Nanobody mutations against a DUF465 domain-containing protein

The surface covered by the nanobody was a helical face of a DUF465 domain-containing protein from Pseudomonadota, where charged and polar side chains surrounded exposed leucines. Every complex described here was modeled, and every binding outcome was a prediction rather than a measurement.

Target sequence: MHVEHHSLSNDFPEKQAQLLKLSQEDPTFARKAENYEALSQRIRSLEDGADSATLESLKQEHRVLKEDIARDLKRAAGGSCCGGCCG

Starting nanobody: QVQLVESGGGLVQPGGSLRLSCAASGFTSRIYPMAWFRQAPGKEREGVSWLNIVEGTTTYVDSVKDRFTISRHNANNTVYLQMNMLKPEDTAIYYCAARDSLRDARGAEEYDYWGQGTQVTVSS

This is the structural model for those sequences.
């Protein structure tokens, strides 16, 4: 089975290993990744429409979720070490 | 840390109106799907109305269609259920619910967070 987070992969190209790891090991992160894809897809569909107020609200929430995901990815990169390399 | 608190329930005569409120706190985002469910004595909990701002959907169970309106106030992250033309059959404990997934879901088992409920009684 092939699990793909197209929007996340595009937005975090240097974090593919962490994306895969967290998506498989952390149910909370997996939920965030699914939500990011759903929100990204909705935003793309609205860019062809006329509802600019809804679009701006969703873009704000997309930004918030992206930053939350970025924090998780950074933590995973730093927190995956054991012993002395974790600090 | 996530909390949902319902208010606005009470006793009302048939044909009357009530507005239920659900104040949400502890969410990192304001776009999680939210819903109202109700449970009458001796019956199973049933969905009443569902709101998903990401999908752009509002839906209602057929028995409350055109009488109930779900809405959301973004500034205070509060969801409302405006209930008009109330009937004795609407008597129930009303629950607010929310889910972590942004995709639509109807069943109670799909909802992650629940309030303690508010009683609505419609009687002469």
């Amino acid at each position: 089975m092939h699990v793909e987070h197209h929007s996340l992969s595009n937005d975090f190209p240097e974090k593919q290993a962490q994306l895969l790891k967290l998506s498989q090991e952390d149910p909370t992160f997996a939920r965030k990744a699914e939500n990011y894809e759903a929100l990204s897809q909705r935003i793309r569909s609205l860019e062809d429409g006329a509802d600019s107020a809804t679009l701006e609200s969703l873009k704000q929430e997309h930004r918030v979720l992206k930053e939350d995901i970025a924090r998780d990815l950074k933590r995973a990169a730093g927190g995956s070490c054991c012993g002395g390399c974790c600090g | 840390q996530v909390q949902l608190v319902e208010s606005g329930g009470g006793l009302v005569q048939p044909g009357g109106s009530l507005r239920l409120s659900c104040a949400a706190s502890g969410f990192t985002s304001r776009i999680y799907p939210m819903a109202w469910f109700r449970q009458a004595p001796g019956k199973e909990r049933e969905g009443v109305s569902w709101l998903n701002i990401v999908e752009g959907t509002t839906t209602y169970v057929d028995s409350v269609k055109d009488r109930f309106t779900i809405s959301r106030h973004n500034a205070n992250n509060t969801v409302y259920l405006q209930m008009n033309m109330l009937k004795p059959e609407d008597t129930a404990i009303y629950y607010c619910a929310a889910r972590d997934s942004l995709r639509d879901a109807r069943g109670a088992e799909e909802y992650d967070y629940w309030g303690q409920g508010t009683q609505v009684t419609v009687s002469s």

Numbering runs sequentially along each chain, without an antibody scheme. Each step mutated the incumbent, the best design up to that point, and was compared with it.

Step 1 combined D104P and R106T in CDR3, where neither residue had steady contact with the target. Of the incumbent and the variant, the incumbent was the better predicted binder. The variant could not be placed reliably. Proline restricts the backbone and both mutations removed charges, so either may have disturbed the loop.

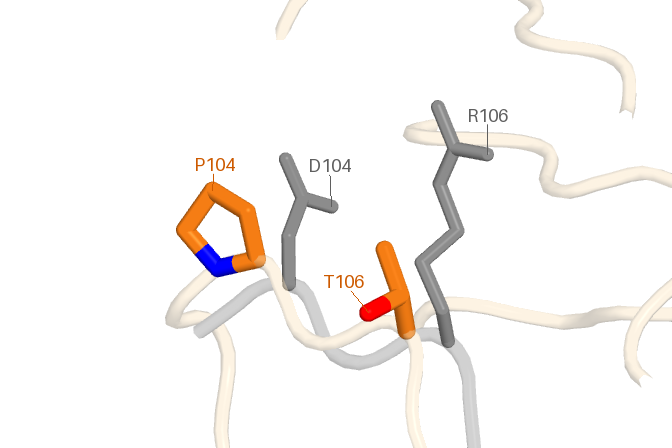
D104P and R106T, with old side chains gray and new ones orange; target residues, blue in close-ups, were too distant to draw. The close-ups each come from a single predicted structure, whose polar contacts are dashed; only those that persist from model to model count as bonds in the text.

Step 2 paired I31N in CDR1 with S101R in CDR3. The isoleucine had rested against target L39 and E61, and the serine had hydrogen-bonded to target R31. Were the pair adopted, the target was predicted to be held more weakly. No dependable pose emerged. Lost hydrophobic contact or repulsion between arginines could have been responsible.

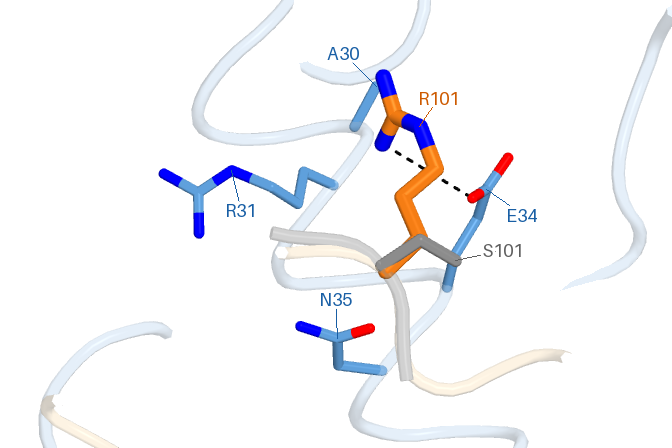
S101R with target A30, R31, E34 and N35.

Step 3 changed that same serine, the partner of target R31, by S101Q alone. What followed for predicted binding was impairment, with an uncertain pose. Glutamine can also form hydrogen bonds, but its longer reach may not have reproduced the serine's geometry.

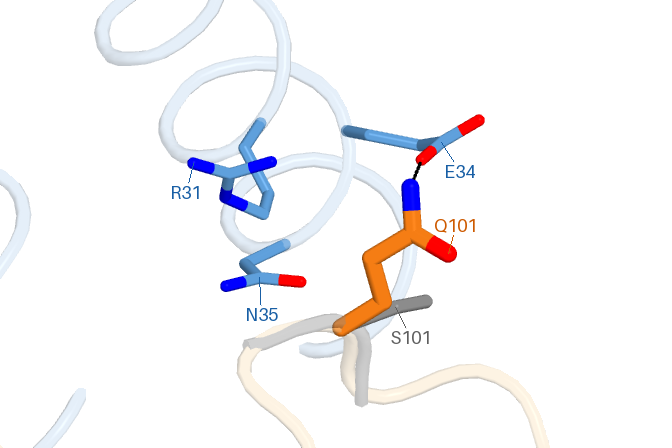
S101Q with target R31, E34 and N35.

Step 4 tried V54I in CDR2. The valine lay against target L39 and R42, and a backbone hydrogen bond linked it to R42. Per the model, binding moved downward, and the complex was poorly defined. The extra methyl group may have fitted badly in a snug site.

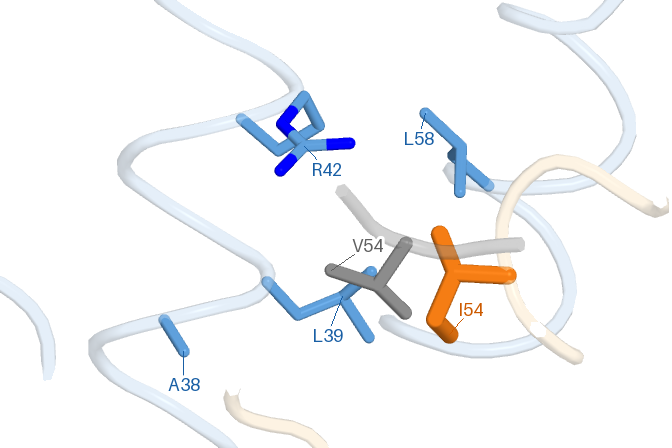
V54I with target A38, L39, R42 and L58.

Step 5 made L102F in CDR3, where the leucine touched target N35 and shared a backbone hydrogen bond with it. Against the incumbent, predicted binding came out better. Phenylalanine kept those interactions and reached target L39, although binder V54 no longer leaned on target R42. The ring probably covered more hydrophobic surface. L102F was carried forward.

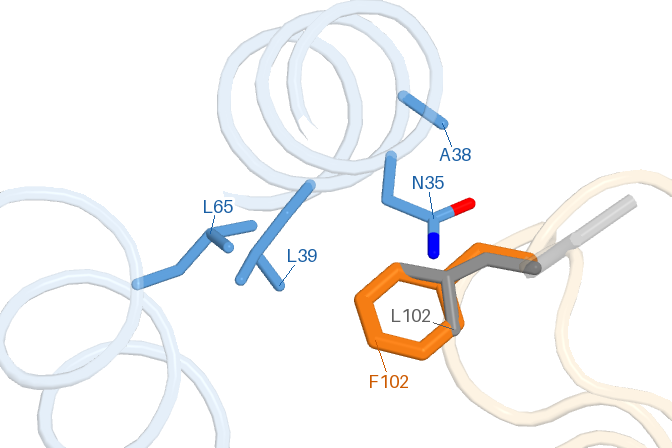
L102F with target N35, A38, L39 and L65.

Step 6 introduced S101Y, replacing a serine that now simply rested against target R31. With this mutation, the binder was expected to bind about as tightly. Tyrosine touched target R31 and E34, and binder R30 gained a backbone hydrogen bond to target E61. A large side chain could apparently fit here, but the incumbent stayed.

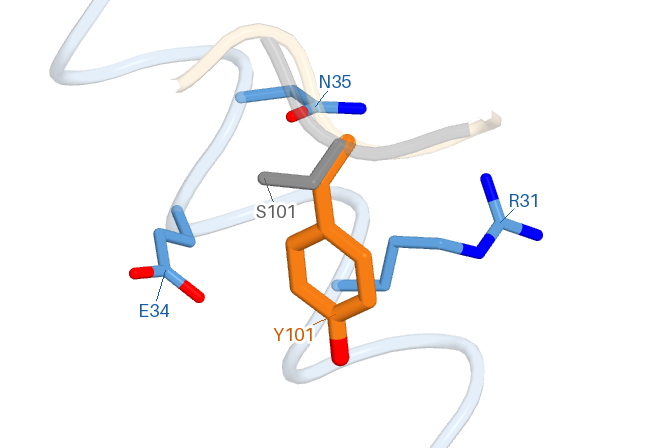
S101Y with target R31, E34 and N35.

Step 7 tested F102I, removing the ring that contacted target N35 and L39. Of the two designs, the incumbent was by far the better predicted binder. The variant had no trustworthy pose. Hydrophobicity alone seemed insufficient, perhaps because isoleucine branches next to the backbone and lacks the ring's reach.

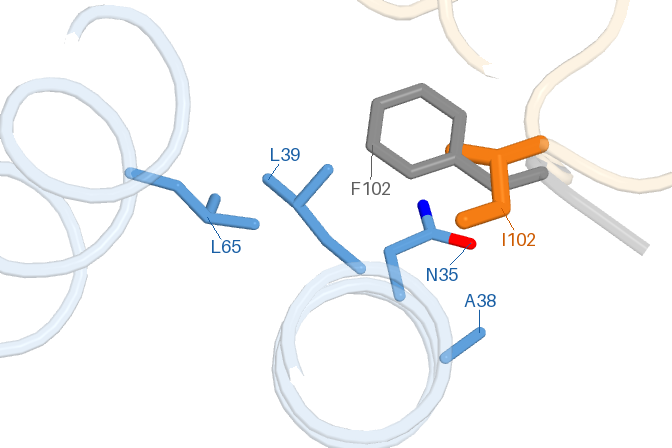
F102I with target N35, A38, L39 and L65.

Step 8 made R30Y in CDR1, where the arginine only grazed target E61. With tyrosine adopted, the model had the target held about equally tightly. The new residue hydrogen-bonded to target S57, possibly trading one modest interaction for another. The incumbent was retained.

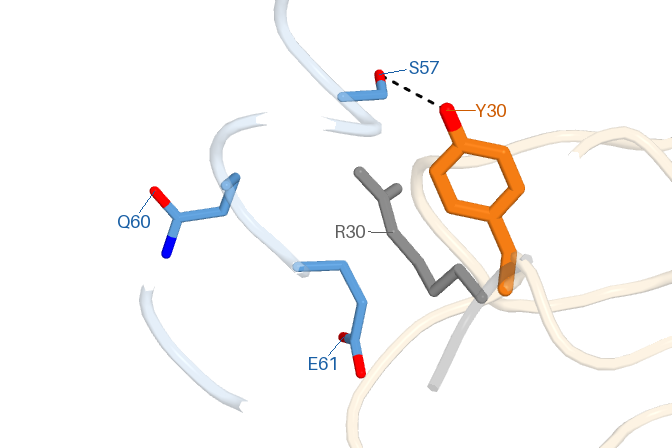
R30Y with target S57, Q60 and E61.

Step 9 combined V54I with R103T in CDR3. The valine touched target A38 and L39 and kept its backbone bond to R42, while the arginine lay against target A38 and hydrogen-bonded to Q41. The predicted consequence was severe impairment, and no reliable placement was found. V54I had already been unfavorable alone, and shortening the arginine may have added to the cost.

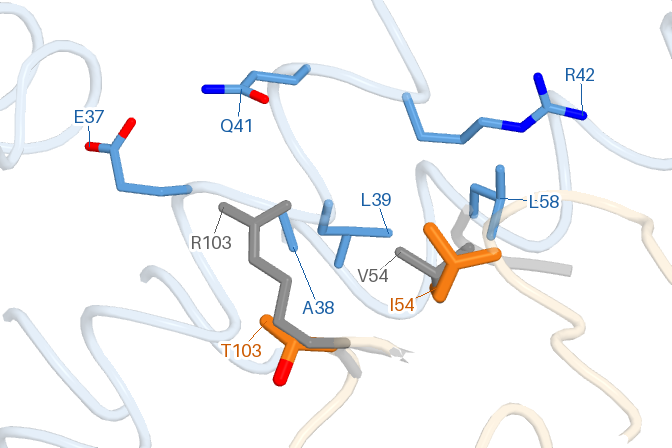
V54I and R103T with target E37, A38, L39, Q41, R42 and L58.

Step 10 tried E55Y in CDR2, replacing a glutamate in slight contact with target R42. Modeled binding fell relative to the incumbent. Both the tyrosine and binder V54 settled against R42, and binder R30 gained a backbone bond to target E61, but binder R103 left target A38. The additions may not have compensated for losing a negative charge near R42.

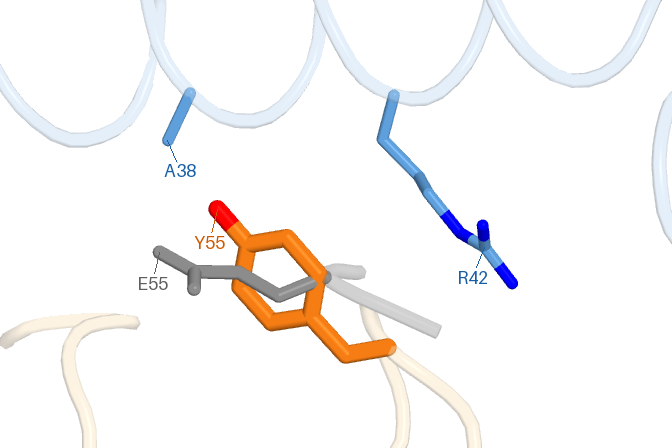
E55Y with target A38 and R42.

Step 11 paired Y32E in CDR1 with I53E in CDR2. The tyrosine had no steady target contact, while the isoleucine touched target L58 and had a backbone hydrogen bond with R42. In the computed comparison, the variant was better. Binder E53 kept the bond but lost L58, and E32 made no lasting contact. Negative charge near target R42 might have helped, but the contacts did not explain the gain, and neither mutation was tested alone. Both were carried forward.

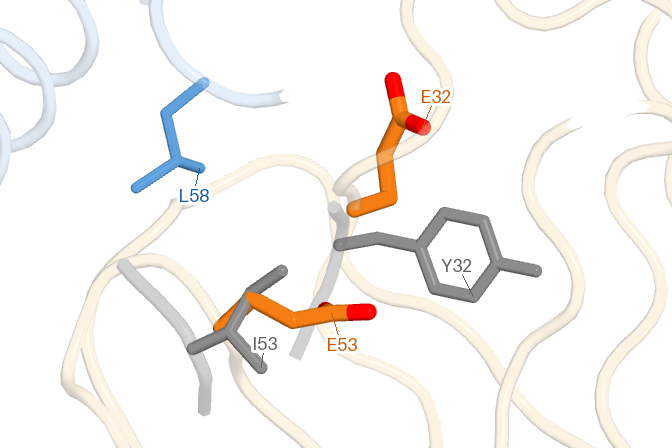
I53E and Y32E with target L58.

Step 12 combined R30V and V54T. The arginine now had a backbone hydrogen bond to target E61, and the valine still met target A38, L39 and R42. With these mutations, the binder was expected to bind far less tightly, and its position was unresolved. Threonine resembles valine in shape but would bring a hydroxyl to a nonpolar patch, though R30V could also have been responsible.

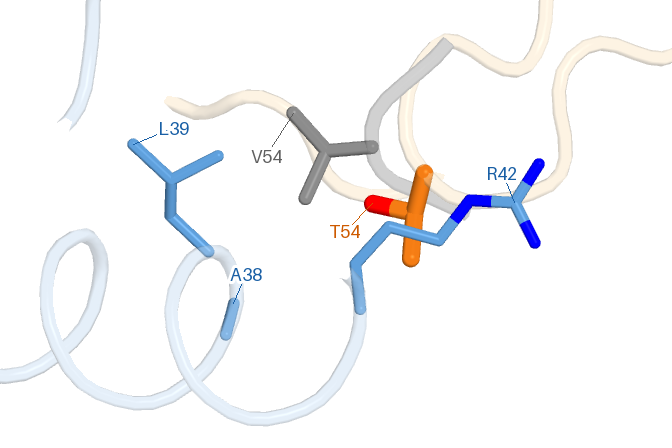
V54T, overlaid on the incumbent's pose, with target A38, L39 and R42.

Step 13 made S29T in CDR1, where the serine by then only brushed target E61. Of the two, the variant was the better predicted binder. Threonine lightly touched target E61, V64 and L65, and binder T28 came to rest against target D68. The added methyl may have seated the loop better along this helix. S29T joined the incumbent.

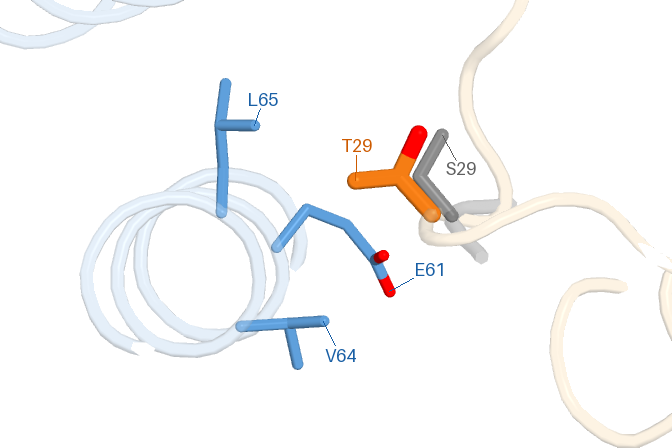
S29T with target E61, V64 and L65.

Step 14 paired I31H with F102Q. The isoleucine contacted target L39, L58 and E61, and the phenylalanine contacted target N35 and L39. Were both adopted, the modeled hold on the target would be far weaker. No credible pose was obtained. Both mutations put polar groups beside L39, a plausible cause, although their separate effects were unknown.

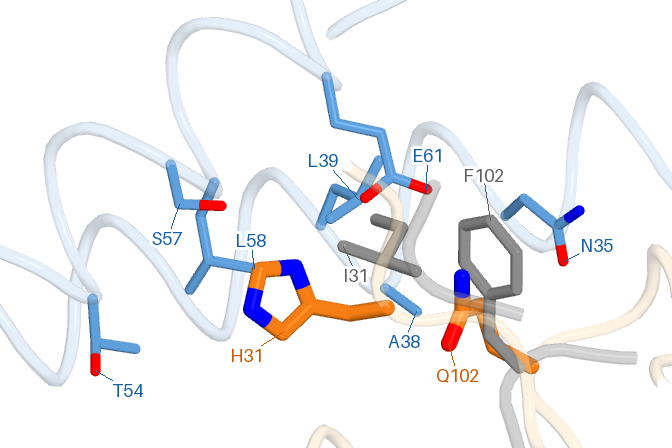
I31H and F102Q with target N35, A38, L39, T54, S57, L58 and E61.

Step 15 changed CDR2 by V54M and G56D. The valine sat against target A38 and L39 with its backbone bond to R42, which the glycine just skimmed. Predicted binding was impaired. Methionine kept the valine's interactions and also leaned on R42, aspartate grazed target R42 and T54, and binder F102 reached target L65. However, binder E53 lost its backbone bond to R42, suggesting that one or both larger residues had shifted the loop.

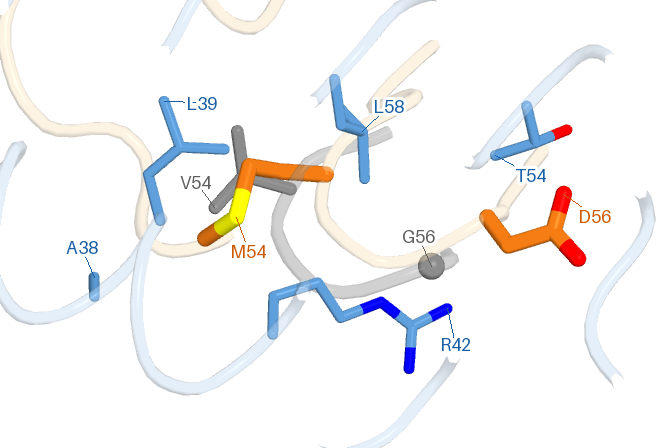
V54M and G56D with target A38, L39, R42, T54 and L58.

Step 16 tried R30F, replacing the arginine that had a backbone bond with target E61. Per the model, binding declined. Phenylalanine found no steady partner. It offered neither arginine's charge nor the hydroxyl of the tyrosine tolerated in an earlier incumbent, so this polar edge may have needed a polar side chain.

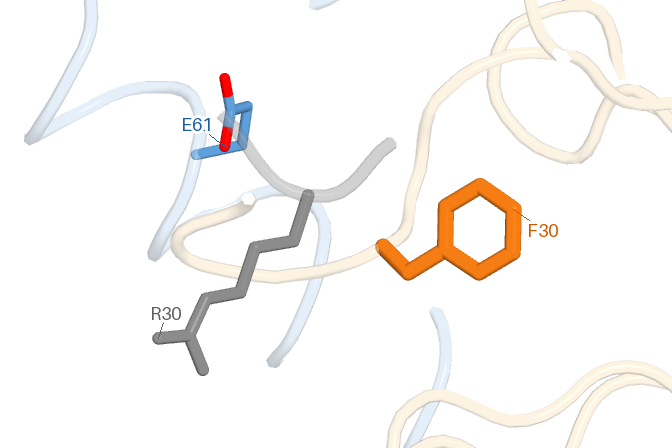
R30F with target E61.

Step 17 made F102V at the ring contacting target N35 and L39. Against the incumbent, the prediction was worse. Valine kept its contact and backbone bond with N35 but missed L39. Binder I31 also lost target L58, while binder T29 settled against target L65. Shorter reach was the likely cost, though the contacts did not explain why isoleucine had suffered more.

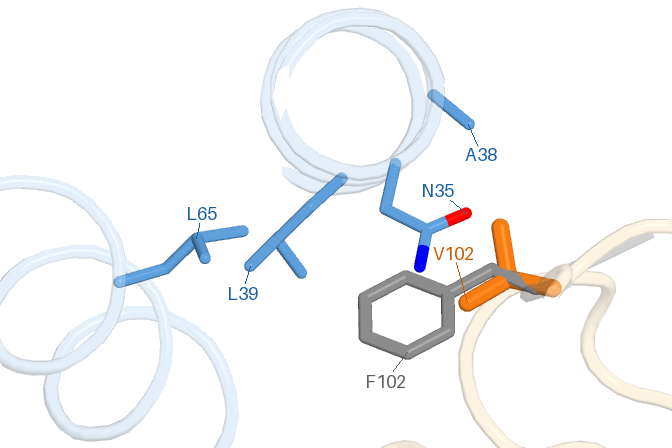
F102V with target N35, A38, L39 and L65.

The best design overall came from step 13 and carried S29T, Y32E, I53E and L102F. It was predicted to bind far better than the starting nanobody, with a confidently modeled interface.

Final nanobody: QVQLVESGGGLVQPGGSLRLSCAASGFTTRIEPMAWFRQAPGKEREGVSWLNEVEGTTTYVDSVKDRFTISRHNANNTVYLQMNMLKPEDTAIYYCAARDSFRDARGAEEYDYWGQGTQVTVSS

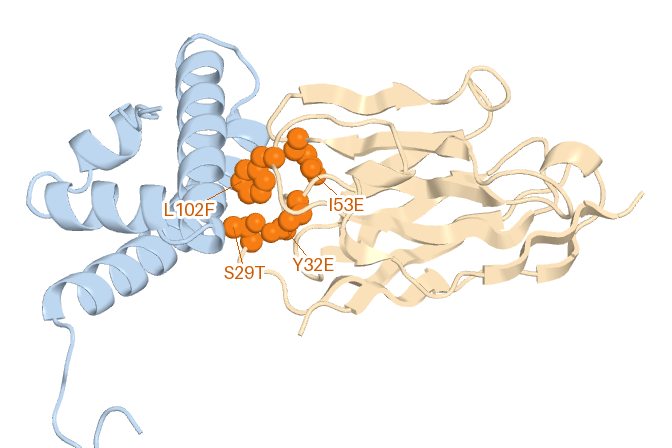
The final complex, with the target pale blue, the binder pale orange and side chains differing from the start as orange spheres.

The predictions favored hydrophobic cover of the patch around target L39 by binder I31, V54 and F102. Phenylalanine was the best residue tried at 102. Every variant replacing I31 or V54 fared worse, though only V54I was tested alone. Backbone hydrogen bonds surrounded this core, linking binder D100 and F102 to target N35, E53 and V54 to target R42, and R30 to target E61. Binder S101 hydrogen-bonded to target R31, and framework N74 to target S57.

At the binder's edges, the predictions favored threonine at 29, glutamates at 32 and 53 as a pair, and retaining E55. They allowed arginine or tyrosine at 30 and serine or tyrosine at 101. They argued against polar replacements in the hydrophobic core, isoleucine at 54, isoleucine or valine at 102, glutamine at 101 and phenylalanine at 30.